Designing a minibinder against a DUF86 domain-containing protein

The site on this DUF86 domain-containing protein from Magnetospirillum sp. UT-4 posed a problem of nonpolar recognition. Its helices presented mostly aliphatic side chains, with a phenylalanine and a few lysines and arginines among them. Such a surface offers few hydrogen-bonding partners to hold another protein in register.

Target sequence: MAVSKAMEVLGEAARRIPDHIRECHPDIPWRDIVGMRNTLAHAYSGVDLHMLFATARQSVPLLLKELPAVIATAKEFG

The starting binder, 72 residues long: SPPPLSIEELEEKQEKLVEKFKEAVKEGDKEKKEEVAEENEELVNQAVEQGIAILAVQFAANQLLITADIVQ

A model of the two together, with the target as the first chain:
């Protein structure tokens, strides 16, 4: 299932956003987003599809809504 | 291999795929949804390969929502 790959890439890409930019947007659940691949990688019994859907429903739409503001913040520091 | 795309070209391609996905959802066309997921995965890979962290986040977030819709 491609969901696990997408979570892995999302977490790694979010980790590469500088901390000083992420700190300007504390309403975004950065810890949950950055940690997505660790949740999958440490599952000894596998990943519950319900947990995957809850993560996607809860954190990712908020991230997408706020991304234009994150981009604006990044341009200010660049 | 395809040539590197500009940030604007990558964003334009993402926008078109999001519209195509919305149409597939409205039509209930699972095969079209899967086609979008495959094409969007290529954009995710391109953004990652080009080192554009914010676009990689955006495209991977969309990829996650698309694939989650398909498997629900």

The binder met the site mainly through its third helix. All structures and binding outcomes described here were computed, and none was measured. Each candidate was made from the best design so far, the baseline, and compared with it.

1. The first candidate had valine in place of Gln58, which touched target Leu67, and methionine in place of binder Leu64, which touched target Val3, Ala6, Met7, Met36 and Ala56. The predicted binding verdict was neutral, and neither mutation was kept. Valine retained the old contact, while methionine traded target Val3 and Met36 for Leu10 and Val60. Binder Glu11 also gained a salt bridge to target Lys75, but the rearrangements brought no net benefit.

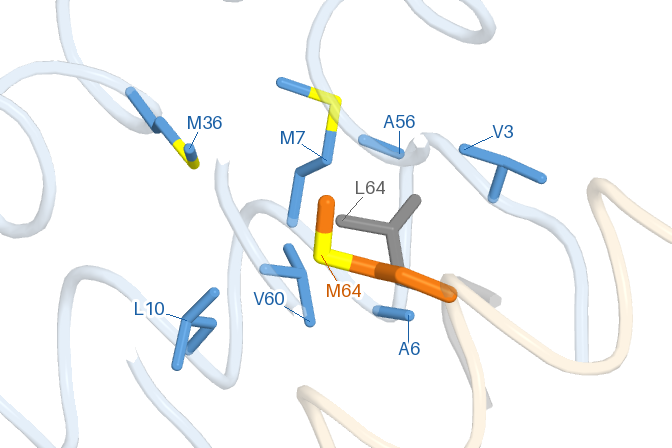
Methionine (orange) in place of binder Leu64 (gray), with target residues including Ala6, Met7, Leu10 and Val60 in blue. Here and below, any dashes link polar atoms that lie close in one sampled model; the text goes by what most predictions agree on, which may be fewer bonds.

2. The binder was changed by putting lysine in place of Ala60, which rested on target Val9 and Leu10. What followed for predicted binding was severe impairment. No reliable pose emerged, plausibly because a long, charged side chain did not fit where a methyl group had sat.

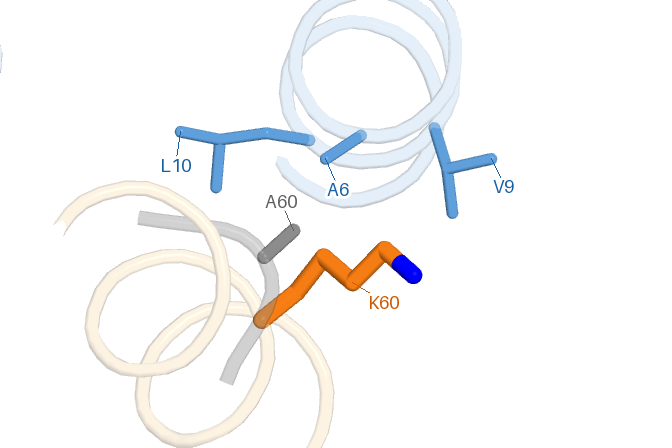
Lysine in place of binder Ala60, with target Ala6, Val9 and Leu10.

3. Next came glutamate in place of the same Ala60, with aspartate in place of Thr67, which grazed target Ala2 and Val3. This variant was predicted to be a far worse binder than the baseline. It could not be placed with confidence. Either carboxylate may have been costly to strip of water against nonpolar residues.

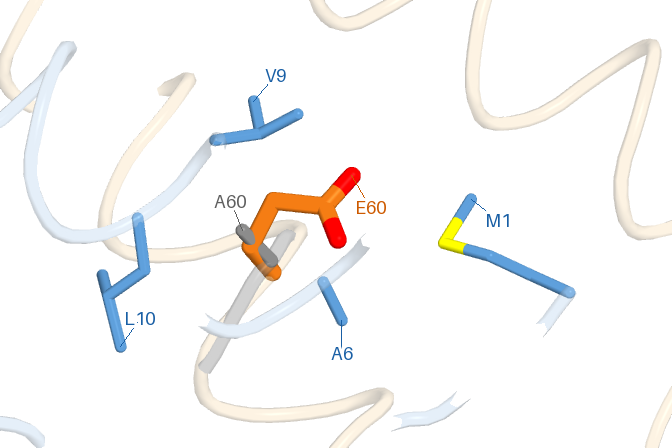
Glutamate in place of binder Ala60, with target Met1, Ala6, Val9 and Leu10.

4. With phenylalanine in place of Ala60, beside target Val9 and Leu10, and isoleucine in place of Val71, beside target Phe53, the modelled association seemed to deteriorate. The binder adopted another pose, with the ring on target Leu10, Ala13, Ala14, Ile17, Leu63 and Leu67. The isoleucine met target Ala56, Arg57 and Val60 and made a backbone hydrogen bond to that arginine. The ring may have been too bulky for the original arrangement, though neither mutation was tested alone.

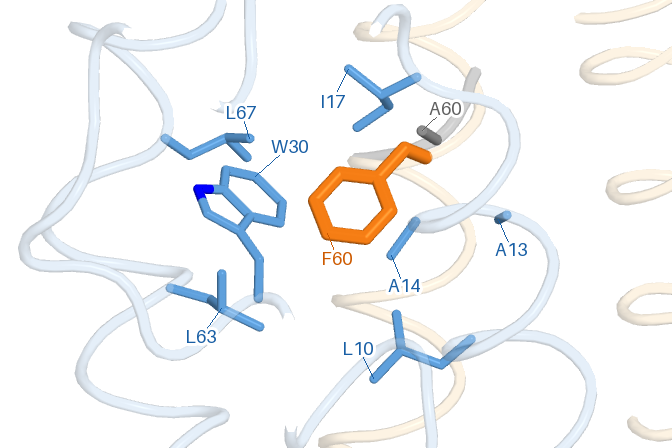
Phenylalanine in place of binder Ala60, with the old binder laid onto the new pose near target Leu10, Ala13, Ile17 and Leu67.

5. Leucine went in place of Asn62, which lay against target Leu64. The computed binding verdict was strongly unfavorable, and no dependable pose was found. Leucine would ordinarily suit such a neighbour, so the contacts did not explain the loss.

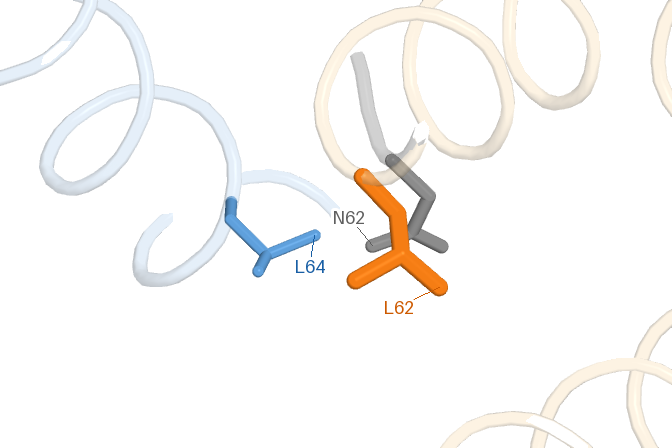
Leucine in place of binder Asn62, with target Leu64.

6. The binder received glycine in place of Ala61, another neighbour of target Leu64. The predicted consequence was a large impairment of binding, with the pose left uncertain. Removing the methyl group probably cost both close packing and helix stability.

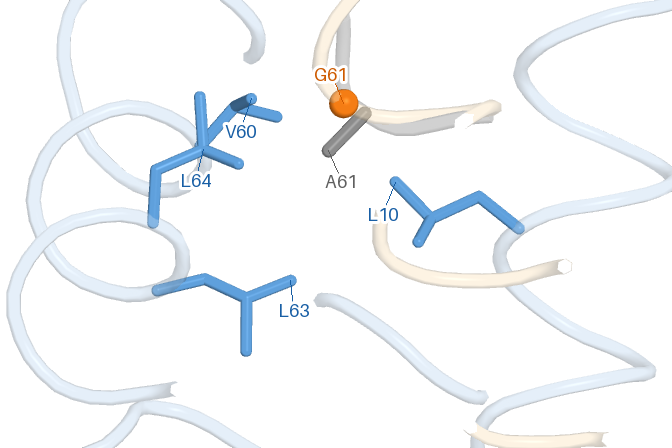
Glycine in place of binder Ala61, laid onto the earlier pose beside target Leu10, Val60, Leu63 and Leu64.

7. This candidate carried leucine in place of Gln58, which contacted target Leu67. It was predicted to be about as good a binder as the baseline and was not adopted. Leucine kept that contact, while binder Thr67 gained target Val3 and binder Asn62 lost target Leu64. As in the first candidate, position 58 appeared tolerant of an aliphatic side chain.

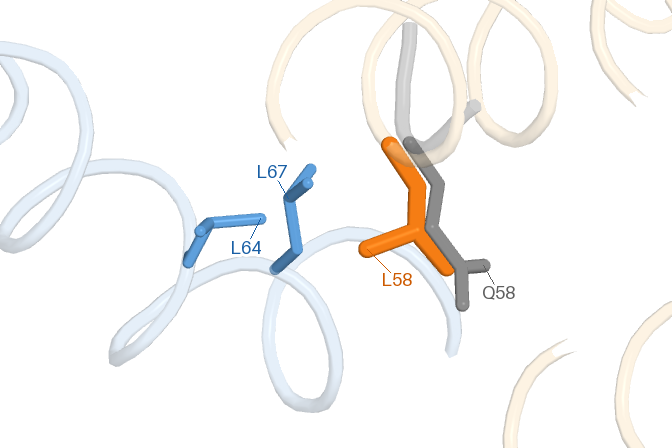
Leucine in place of binder Gln58, with target Leu64 and Leu67.

8. With leucine in place of Gln63, which leaned on target Ala6, the computed association seemed to weaken. The pose changed, and the leucine lay on target Ile71, in another part of the site. An extra hydrophobic side chain may have encouraged a competing orientation of the helix.

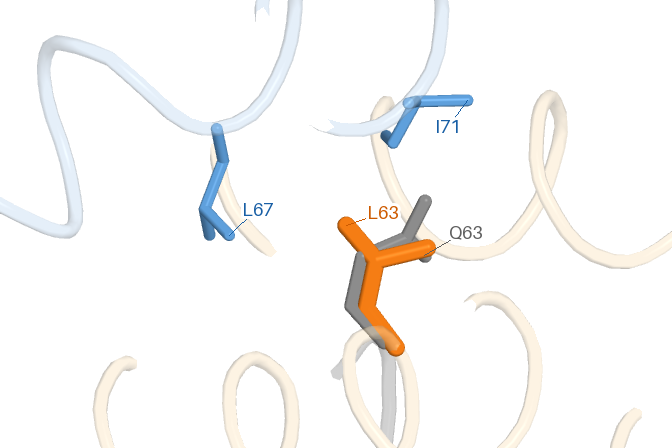
Leucine in place of binder Gln63, with the old binder laid onto the new pose beside target Leu67 and Ile71.

9. Tyrosine went in place of Ala53, which scarcely reached target Ala13, Arg16 and Ile17. The predicted binding verdict was strongly favorable, and this became the baseline. Tyrosine packed against target Ala13 and Arg16 and hydrogen-bonded to the arginine. It probably filled space that alanine had left empty, its ring and hydroxyl suiting a spot where nonpolar surface met a charged group.

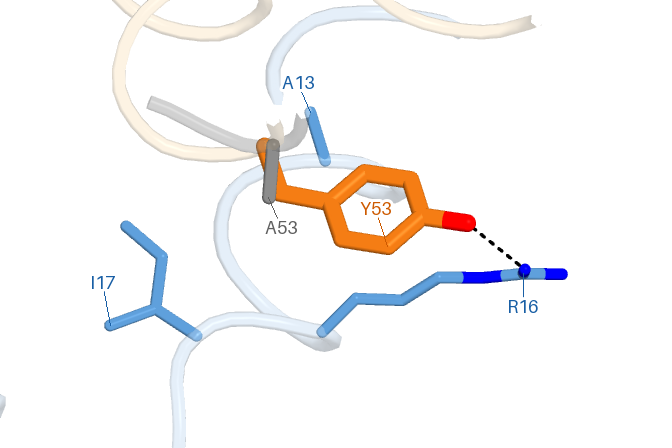
Tyrosine in place of binder Ala53, with target Ala13, Arg16 and Ile17.

10. The binder was then given valine in place of Ile54, which touched target Ile17, Val70 and Ile71. What followed for predicted binding was enhancement, and valine was carried forward. It contacted target Ile17, Ile71 and Ala74, while binder Leu55, Val57 and Leu64 gained target Ile71, Ile17 and Ala6, respectively. Trimming one carbon may have let the helix settle more closely.

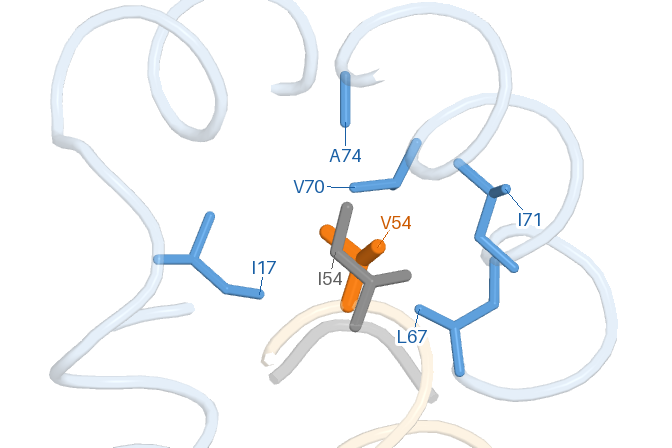
Valine in place of binder Ile54, with target Ile17, Val70, Ile71 and Ala74.

11. Isoleucine in place of binder Leu64, then on target Val3, Ala6, Met7 and Ala56, was paired with alanine in place of Val71, on target Phe53. The variant was predicted to be a better binder than the baseline, and both mutations were kept. Isoleucine gave up target Val3 but added Leu10 and Val60, while alanine still touched target Phe53. Binder Tyr53 reached target Ile17, binder Gln58 reached target Ile71, and binder Gln72 hydrogen-bonded to target Arg57. The helix seemed better seated along its length, though neither mutation could be credited alone.

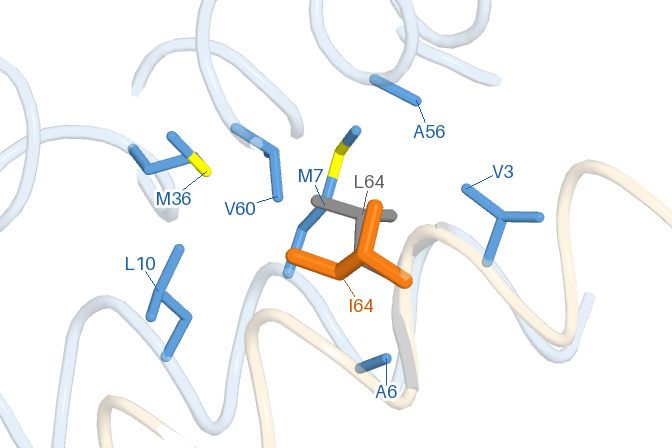
Isoleucine in place of binder Leu64, with target Ala6, Met7, Leu10, Ala56 and Val60.

12. With aspartate in place of Ala61, whose methyl group met target Leu64, the modelled association seemed to deteriorate sharply. No convincing pose remained. A charge against leucine and aspartate's poor helix propensity were both likely costs.

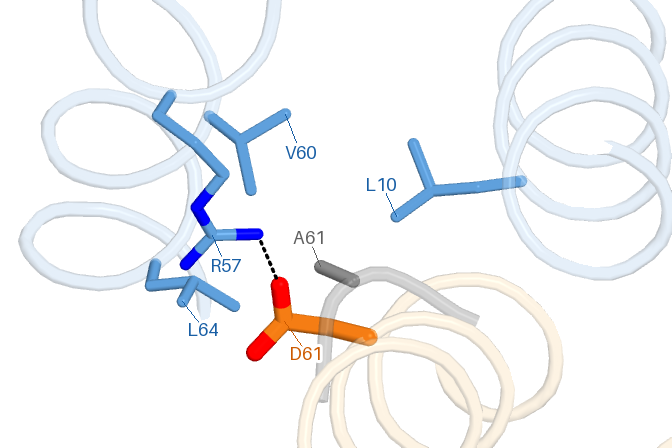
Aspartate in place of binder Ala61, with target Leu10, Arg57, Val60 and Leu64.

13. Glutamate went in place of Tyr53, which covered target Ala13, Arg16 and Ile17, and isoleucine in place of Val54, which met target Ile17, Ile71 and Ala74. The computed binding verdict was strongly unfavorable. Glutamate formed a salt bridge with target Arg16 but lost the other two contacts, and isoleucine lay on target Leu67 and Ile71. The baseline's salt bridge from binder Glu11 to target Lys75 also disappeared. The new charge pair apparently could not offset what the two mutations cost together.

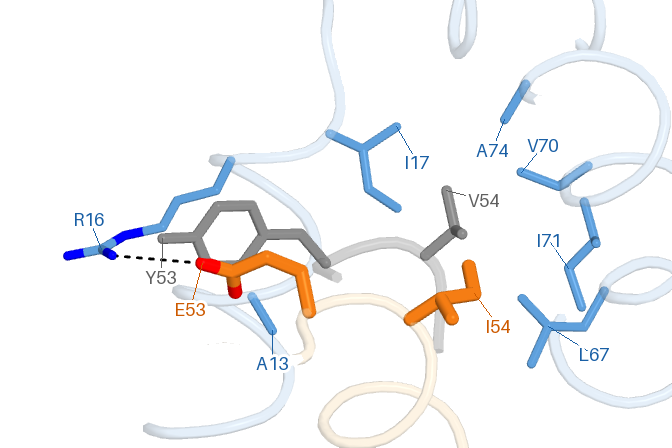
Glutamate in place of binder Tyr53 and isoleucine in place of Val54, with target Arg16, Ile17, Leu67 and Ile71.

14. The same two binder residues, which shared target Ile17, were changed again, with alanine in place of Tyr53 and isoleucine in place of Val54. Severe impairment of predicted binding followed. Alanine only brushed the tyrosine's former partners, and isoleucine lacked the contact with target Ala74. The mutations retained at binder positions 64 and 71 evidently could not compensate for this double reversion.

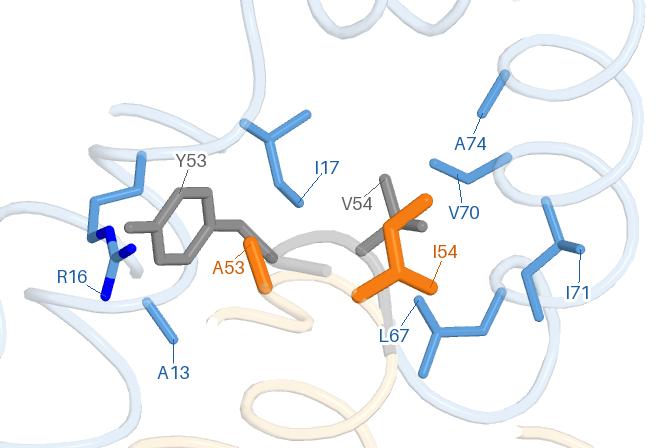
Alanine in place of binder Tyr53 and isoleucine in place of Val54, with target Ala13, Arg16, Ile17 and Ile71.

15. Isoleucine in place of Val54, the neighbour of target Ile17, Ile71 and Ala74, was then tried alone. This variant was predicted to be a far worse binder than the baseline. Isoleucine kept only the first two contacts, while binder Tyr53, Leu55 and Glu11 lost target Ile17, Ile71 and Lys75, respectively. One extra carbon seemed enough to unseat its neighbours, so the preceding two losses could not be assigned simply to removing tyrosine.

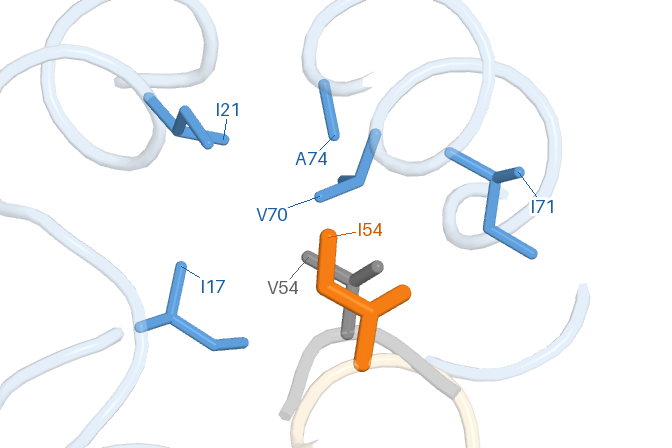
Isoleucine in place of binder Val54, with target Ile17, Val70, Ile71 and Ala74.

16. With phenylalanine in place of Leu65, which lay across target Val60, Pro61 and Leu64, the computed association seemed to deteriorate greatly. The ring kept those partners, but binder Gln58, Asn62 and Ile64 lost target Ile71, Leu64 and Val60, respectively. Its bulk probably propped the helix away from the surface.

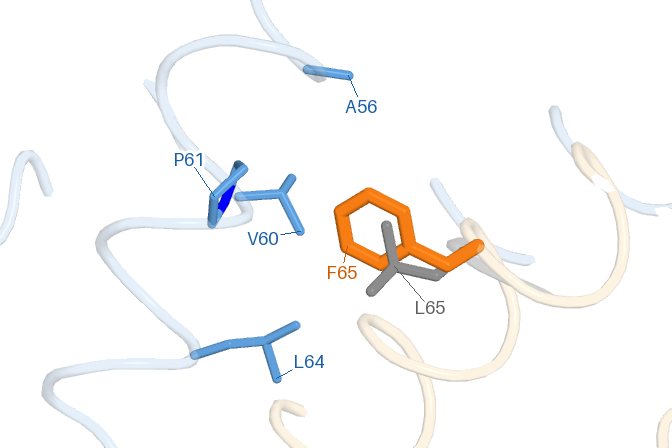
Phenylalanine in place of binder Leu65, with target Ala56, Val60, Pro61 and Leu64.

17. Serine went in place of Tyr53, the partner of target Ala13, Arg16 and Ile17. The predicted binding verdict was heavily unfavorable. The binder shifted to a different pose, in which serine just skimmed target Pro18 and Ile21. A hydroxyl without the ring's reach and surface was apparently insufficient.

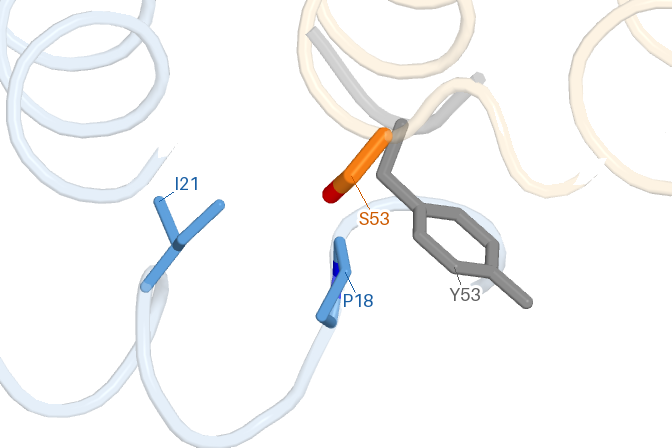
Serine in place of binder Tyr53, with the old binder laid onto the new pose beside target Pro18 and Ile21.

18. The binder took aspartate in place of Ala61, on target Leu64, and glycine in place of Ala68, on target Phe53. The expected result was a large impairment of binding. Aspartate sat among target Leu10, Val60 and Leu64, while glycine made only glancing contact with target Val3. Burying the charge was a likely cause, since aspartate alone had already fared badly, and glycine's share remained unknown.

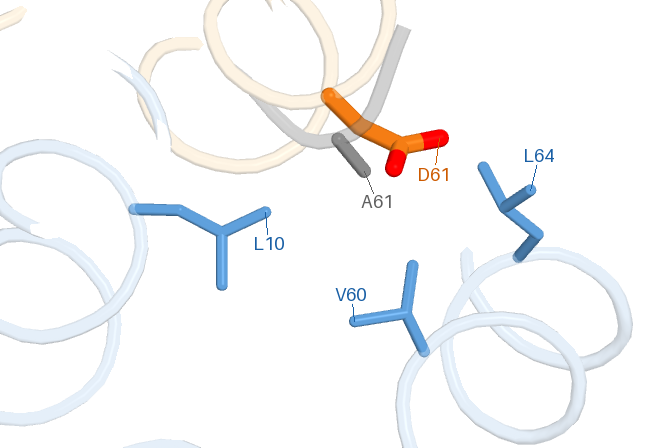
Aspartate in place of binder Ala61, with target Leu10, Val60 and Leu64.

19. Proline in place of Ala61, against target Leu64, came with tyrosine in place of Leu65, against target Val60, Pro61 and Leu64. The variant was predicted to be a much poorer binder than the baseline and had no trustworthy pose. Proline could have distorted the helix, and tyrosine could have crowded the interface, but their effects were not separated.

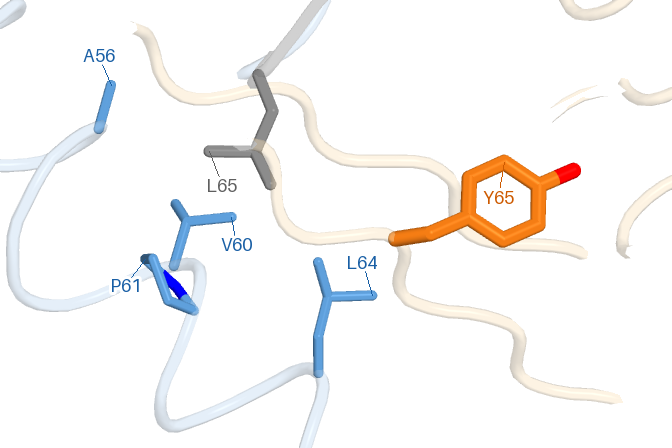
Tyrosine in place of binder Leu65, laid onto the earlier pose beside target Ala56, Val60, Pro61 and Leu64.

The best design was candidate 11, with tyrosine in place of Ala53, valine in place of Ile54, isoleucine in place of Leu64 and alanine in place of Val71. It was predicted to bind far better than the starting design, and its interface was modelled with confidence.

Final sequence: SPPPLSIEELEEKQEKLVEKFKEAVKEGDKEKKEEVAEENEELVNQAVEQGIYVLAVQFAANQILITADIAQ

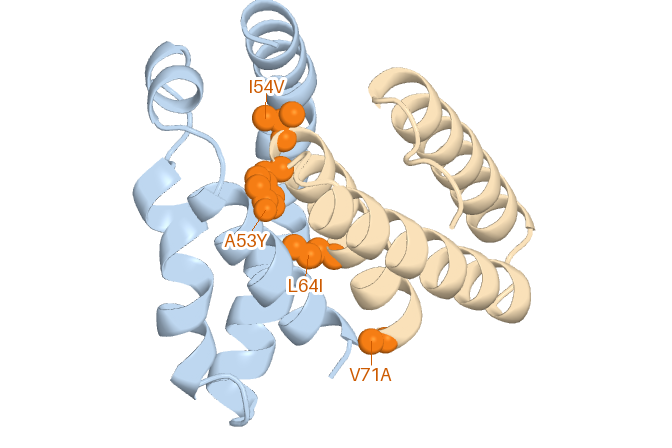
The final complex, with the target pale blue, the binder pale orange and the side chains that differ from the start as orange spheres.

For this target, the predictions favored a closely fitted helix with a mostly small or aliphatic contact face. At one end they preferred binder Tyr53 against target Ala13, Arg16 and Ile17, followed by valine rather than isoleucine at 54. Binder Val57, Ala60, Ala61, Ile64 and Leu65 carried the central packing around target Leu10, Val60 and Leu64, while binder Ala68 and Ala71 met target Phe53. Binder Val57 was never varied, and Ile64 and Ala71 were supported only as a pair. Binder Glu11, Glu41 and Gln72 added polar links to target Lys75, Lys5 and Arg57, respectively, though these were not tested directly.

The predictions disfavored charge or bulk at binder position 60, charged or helix-weakening residues at 61, and aromatic rings at 65. They also gave no general reward for added hydrophobicity: leucine was merely tolerated at 58, and the polar Asn62 and Gln63 were both preferred to it.